Engineer: The target is a DUF3553 domain-containing protein from Geobacteraceae: MIVKRGSVVIHSVAKEWGVGKVVEVNEIRATIRFNDGIIRKIVSSHFRSLKPADPSSYLPAAKEVPPVKPRRRTASPKTKKPSL

The starting design is an 84-residue minibinder: SEEERRRRERRFIRRARRLLREALRRREGVDFPPDEPLEPPEIYAFLLPDPEGRLVAGDFEVRPLRGPGRFRLRIRSAREVRLQ

Predicted structure:
Amino acid sequence: MIVKRGSVVIHSVAKEWGVGKVVEVNEIRATIRFNDGIIRKIVSSHFRSLKPADPSSYLPAAKEVPPVKPRRRTASPKTKKPSL
Amino acid sequence: SEEERRRRERRFIRRARRLLREALRRREGVDFPPDEPLEPPEIYAFLLPDPEGRLVAGDFEVRPLRGPGRFRLRIRSAREVRLQ
């Protein structure tokens, strides 16, 4: 299949990961957010392990995973710049 | 039995870790991003043949260590692929 940003896919073997949505892709790899909440990367030589899936099966939508806004973490009042 | 399955899974994960390390070194089956800055931690999907020719699929975490080009790979999941 053709893997591009926004493609909704499922891993043909690891079905317990649920449906995933491609967040980013290049000639080397794709970054996919799966319904189990884990973002996984897959190298381009293994794209054949991905199969198209029903876009309505993808939960959550892209809004839920991207940070709504950059903001400080309250876990520690240090002056470090949080990544995220 | 459940214990036999768990023992088999543990042995399987140990072998997959060795294969992944070798594949990453030799760039077989899993392409490592060449010049991408590492961000902590990255999770990759993999699909590799083991030495017996069985396909193994799963995901693993790559975590940077101190020093350039140093990483730690930890298998998160692995399973044998049944073809048909």

Where do they meet?

Analyst: Binder strand 2 pairs with a target strand, with I43 and A45 making backbone hydrogen bonds to target K41. Around it, the target offers hydrophobic V13, W17 and I42, and charged E16, R29 and R40. All structures and outcomes here are computed predictions and may not reflect real binding.

Engineer: Would you expect I43D/A45Q/R79Q to destabilise the complex?

Analyst: Yes, it is predicted to be far less stable, with no reliable binding arrangement. Originally, A45 rests against target W17 and I42, and R79 forms a salt bridge with target E16. Glutamines may crowd the first site and weaken the second, while aspartate is a poor strand former.

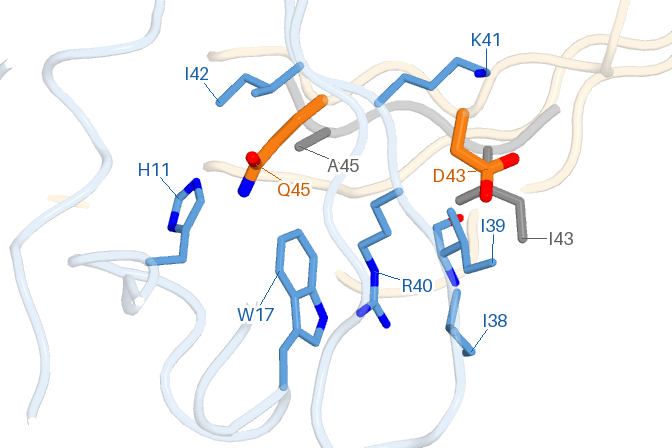
A45Q and I43D near target W17, K41 and I42, with old side chains gray, new ones orange and target residues blue. These views use one predicted model apiece and draw its polar contacts as dashes; the text follows the consensus of the predictions, so the two can differ.

Engineer: How does Y44L/A57L/D59V compare with the current lead, still the starting design?

Analyst: Its predicted affinity falls far short, and its placement is uncertain. Leucine cannot reproduce Y44's hydrogen bond to target R29, nor valine D59's salt bridge to target R40. Either loss could matter, as could extra bulk at 57, beside target V13.

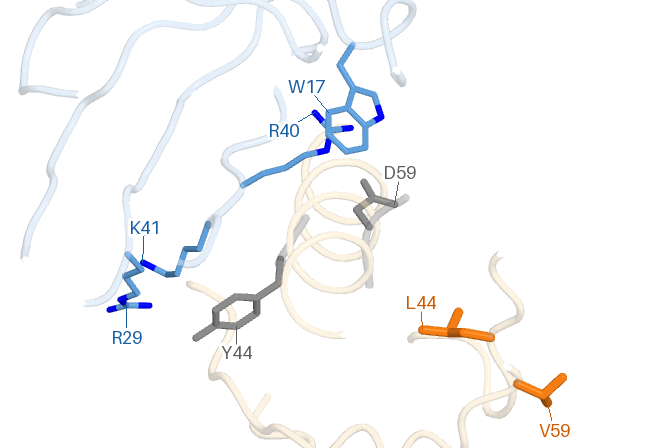
D59V and Y44L with target W17, R29, R40 and K41.

Engineer: Claim: G29Q/Y44E binds better. Agree or disagree?

Analyst: Disagree; it is predicted to bind far worse, without settling into position. G29's backbone hydrogen-bonds to target H46, perhaps using a shape glutamine disfavors. Glutamate also removes the ring lying against target K41.

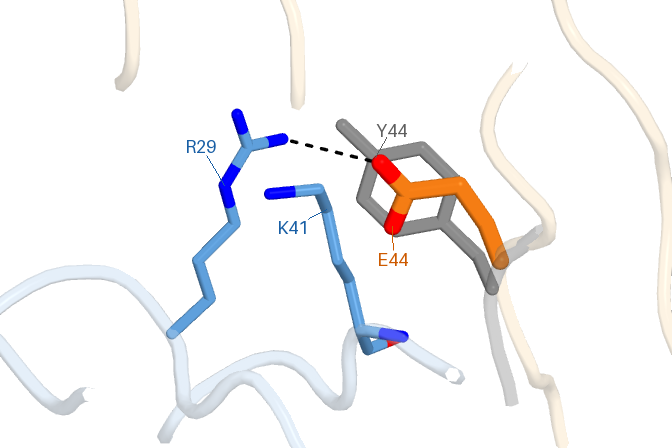
Y44E beside target R29 and K41.

Engineer: Would I43T/A57V destabilise the complex?

Analyst: No, it is predicted to be more stable and becomes the current lead. T43 keeps the backbone bond to target K41, and V57 still touches target V13. That residue also gains packing from binder L47 and a hydrogen bond to its backbone from binder R79. Valine may fill this hydrophobic patch better, though neither change is isolated.

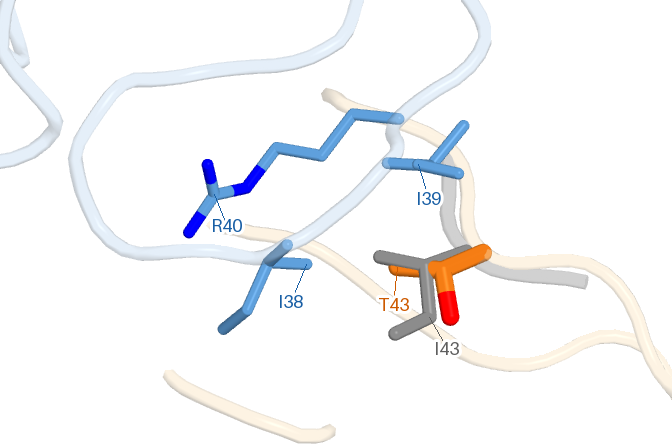
I43T beside target I38, I39 and R40.

Engineer: How does Y44W/V57L compare with this new lead?

Analyst: It falls short in predicted affinity. W44 lies against target R29, K41 and V43 but lacks tyrosine's hydrogen bond, while L57 trades target V13 for A14 and W17. The binder shifts, gaining helix contacts with target E27 and I28 but separating A45 from target I42. The larger side chains may disturb the central fit.

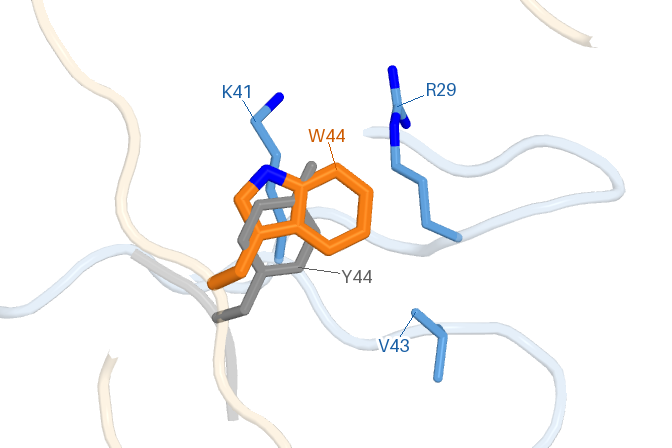
Y44W with target R29, K41 and V43.

Engineer: Claim: E28N/T43D is a better binder. Agree?

Analyst: Disagree; modelled binding is far worse, with no dependable placement. Binder E28 only grazes target S45 and H46, whereas T43 pairs with target K41. Isoleucine and threonine both favor strands, so aspartate plausibly undermines that pairing.

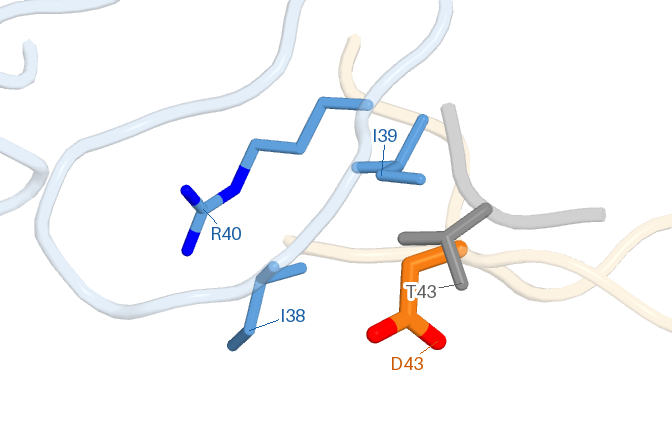
T43D near target I38, I39 and R40.

Engineer: Would you expect E28T/V57W to destabilise the complex?

Analyst: Yes, severely: the prediction finds no convincing fit. Tryptophan may be too large for valine's place against target V13, although the peripheral change at binder position 28 could contribute.

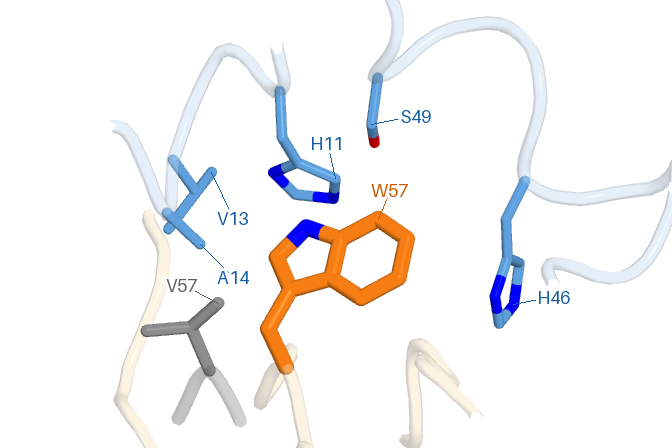
V57W among target V13, A14 and H46.

Engineer: How does the affinity of D31N/Y44L compare?

Analyst: It is expected to fall far below the lead's, and the docking is unresolved. Binder D31 merely brushes target I28 and R29, so suspicion falls on losing Y44's hydrogen bond to target R29 and its ring against target K41.

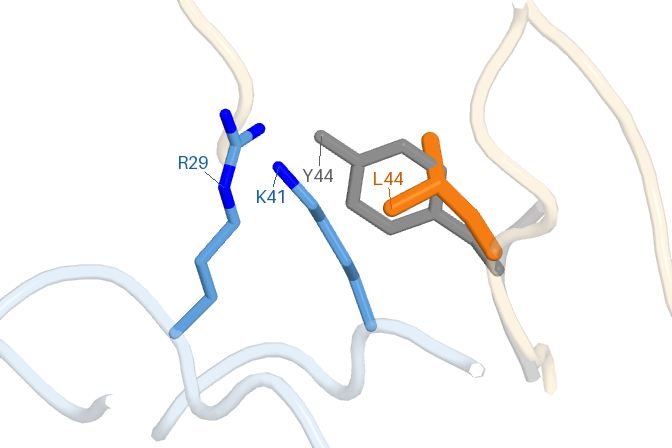
Y44L beside target R29 and K41.

Engineer: Claim: Y44I/V57A improves binding. Agree or disagree?

Analyst: Disagree; computed binding is far worse, with no trustworthy arrangement. Isoleucine suits a strand but lacks tyrosine's reach toward target R29, and alanine offers target V13 less surface. Both may cost binding.

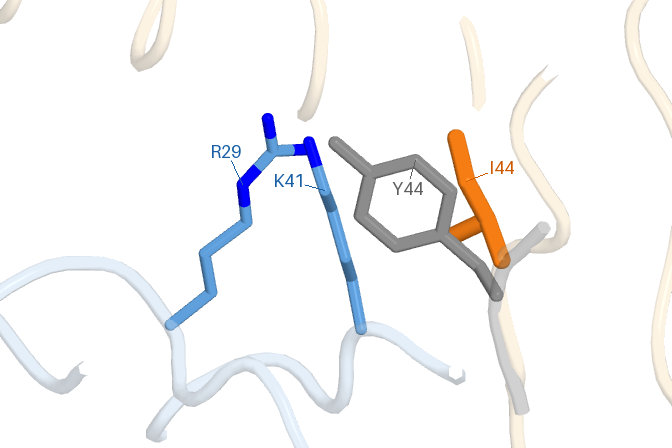
Y44I with target R29 and K41.

Engineer: Would Y44F/V57L make the complex less stable?

Analyst: Yes, far less in the prediction, which leaves its geometry uncertain. Phenylalanine keeps the ring but lacks the hydroxyl for bonding to target R29. That alone may not explain it, because leucine could fit poorly where valine meets target V13.

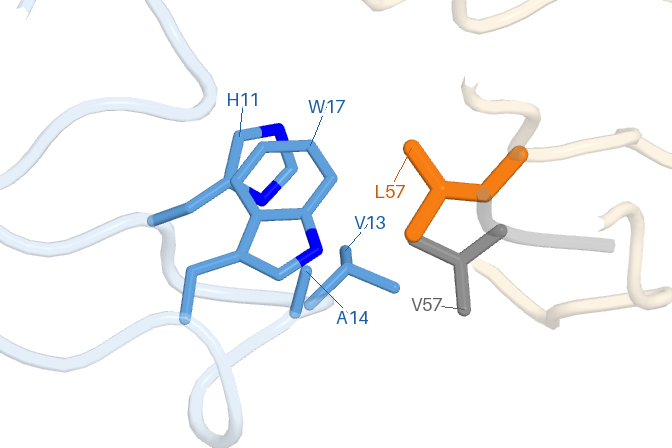
V57L near target V13, A14 and W17.

Engineer: How does R15K/D59E compare with the current lead?

Analyst: It falls far short in predicted affinity and has no clear binding position. Binder R15 makes no lasting target contact, while D59 pairs with target R40. Glutamate's extra length might matter, but both charges are preserved, and the contacts do not explain so large a drop.

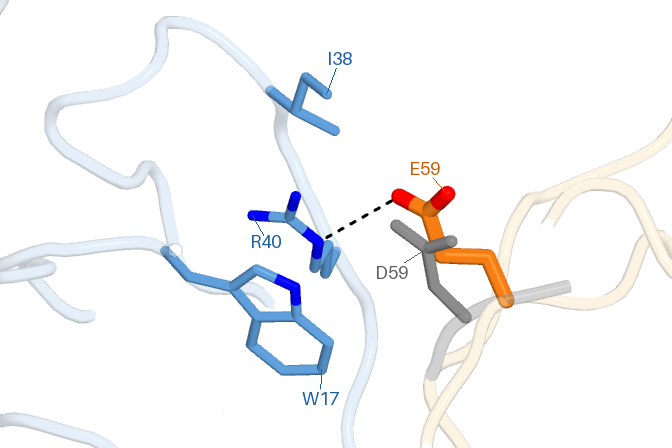
D59E beside target W17, I38 and R40.

Engineer: Claim: E42R/Y44R/L55I binds better. Agree?

Analyst: Disagree; it is predicted to bind far worse and cannot be reliably placed. Binder E42 and Y44 both lean on target K41, while L55 has no steady contact. Arginines near target K41 and R29 probably bring charge repulsion.

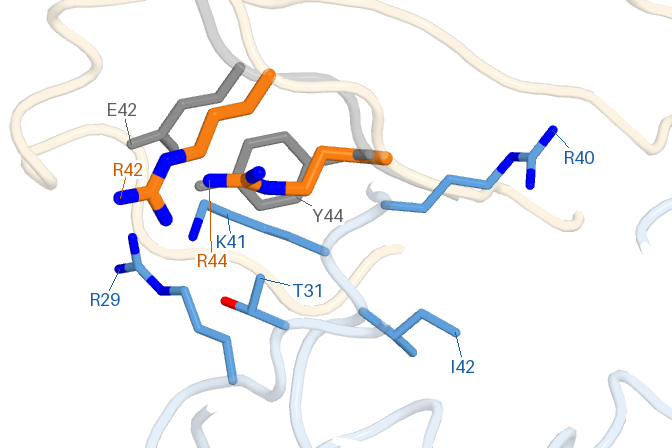
Y44R and E42R with target R29, R40 and K41.

Engineer: Would you expect Y44D/R79E to destabilise the complex?

Analyst: Yes, the predicted loss is large, with no well-defined complex. Besides removing tyrosine from beside target R29 and K41, the variant removes an arginine that bonds to target E16 and the V13 backbone. Glutamate there could repel target E16.

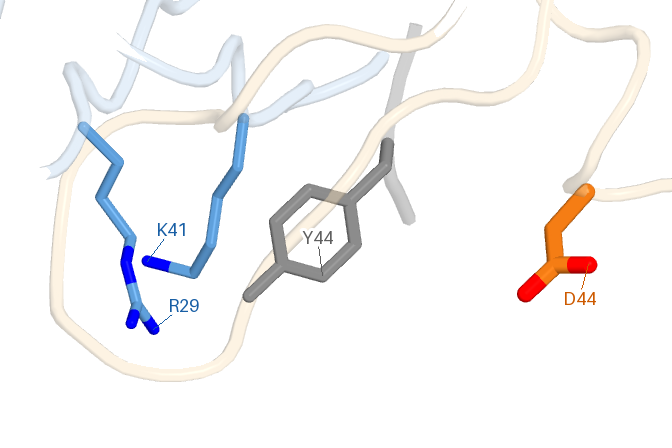
Y44D near target R29 and K41.

Engineer: How does T43I/D59E compare in affinity?

Analyst: It is predicted to match the current lead closely, so the lead stays. The binder shifts, I43 keeps the backbone bond to target K41, and E59 retains the salt bridge to target R40 while touching target W17. Glutamate at 59 can therefore be accommodated, at least alongside I43.

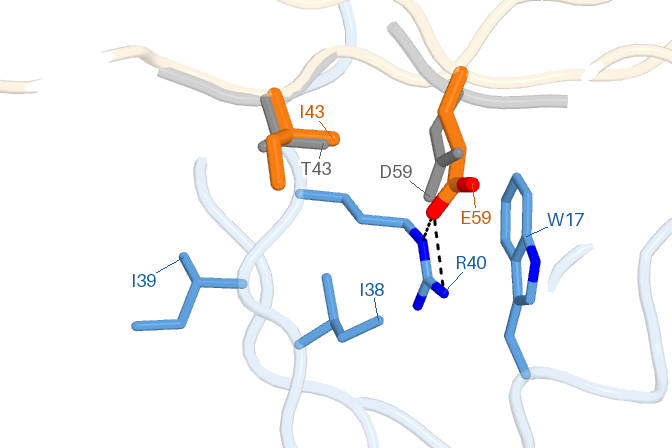
D59E and T43I with target W17, I38, I39 and R40.

Engineer: Claim: P33S/P34F is a better binder. Agree or disagree?

Analyst: Agree; it is predicted to bind better, and both changes carry forward. Of the two prolines, only P34 skims target R29, and neither replacement makes a steady contact. The binder shifts, however, and its R6 gains a salt bridge with target E27 and packing against target I28. Removing prolines may let the backbone readjust.

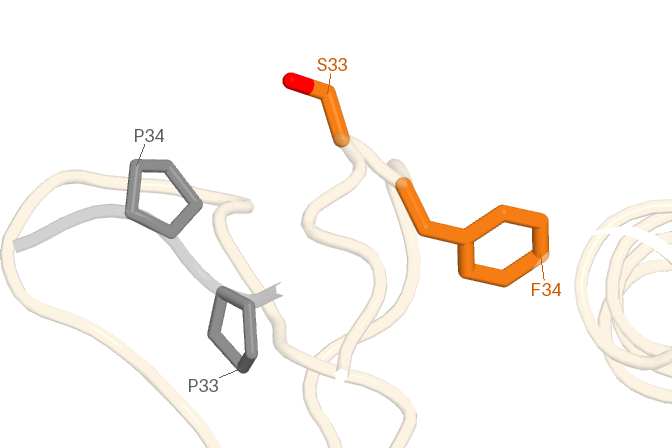
P34F and P33S in the binder.

Engineer: Would L20V/P51A/L83P destabilise the complex?

Analyst: No, it is predicted to be far more stable, making this variant the current lead. None of these positions consistently touches the target, before or after. Binder E9 gains a salt bridge to target K41, while R10 loses contact with target I28. An effect on the binder's own shape is possible, but the contacts leave the size of the gain unexplained.

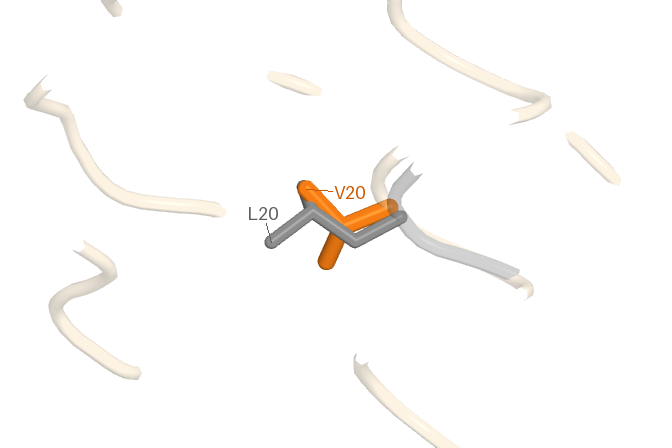
L20V in the binder.

Engineer: How does A45Q/L47T/D59L compare with that lead?

Analyst: Its predicted affinity is far lower, with no credible placement. Glutamine may crowd A45's spot against target W17 and I42, threonine offers target V13 less hydrophobic surface, and leucine cannot keep the salt bridge to target R40. Their effects cannot be separated.

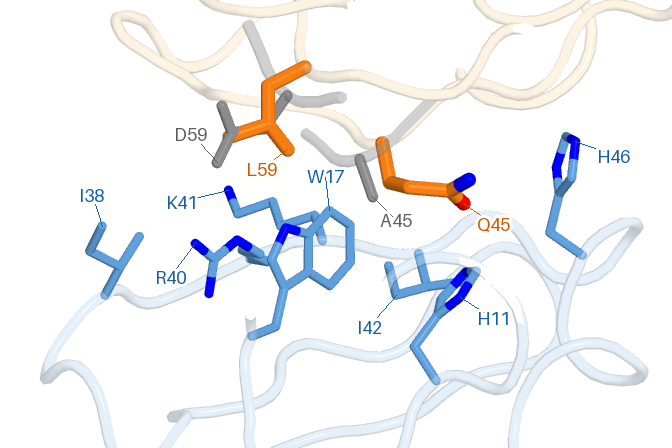
A45Q and D59L near target W17, R40 and I42.

Engineer: Which design is best overall?

Analyst: The one carrying L20V/P33S/P34F/I43T/P51A/A57V/L83P, predicted to bind far better than the start: SEEERRRRERRFIRRARRLVREALRRREGVDFSFDEPLEPPETYAFLLPDAEGRLVVGDFEVRPLRGPGRFRLRIRSAREVRPQ

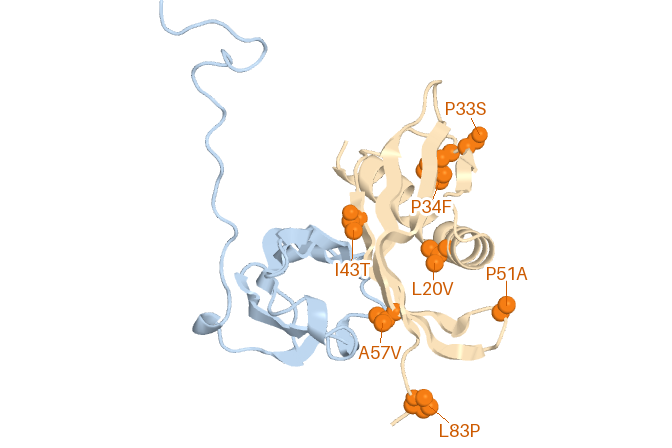
The final complex, with the target pale blue, the binder pale orange and side chains that differ from the start as orange spheres.

Engineer: What does this target want from a binder?

Analyst: The predictions favor a strand paired with target K41, with threonine or isoleucine at binder position 43, tyrosine at 44 and a small alanine at 45. Hydrophobic L47, V57 and V81 cover target V13. Complementary charges surround this: binder D59 meets target R40, R79 meets target E16, E9 and E42 meet target K41, and R6 and R10 meet target E27. Changes away from the interface can also help.

Since the changes come in groups, individual preferences remain inferences. Still, the predictions favor avoiding aspartate at 43, glutamine at 45, leucine or tryptophan at 57, loss of the matching charges at 59 and 79, and replacement of Y44, even with another aromatic residue.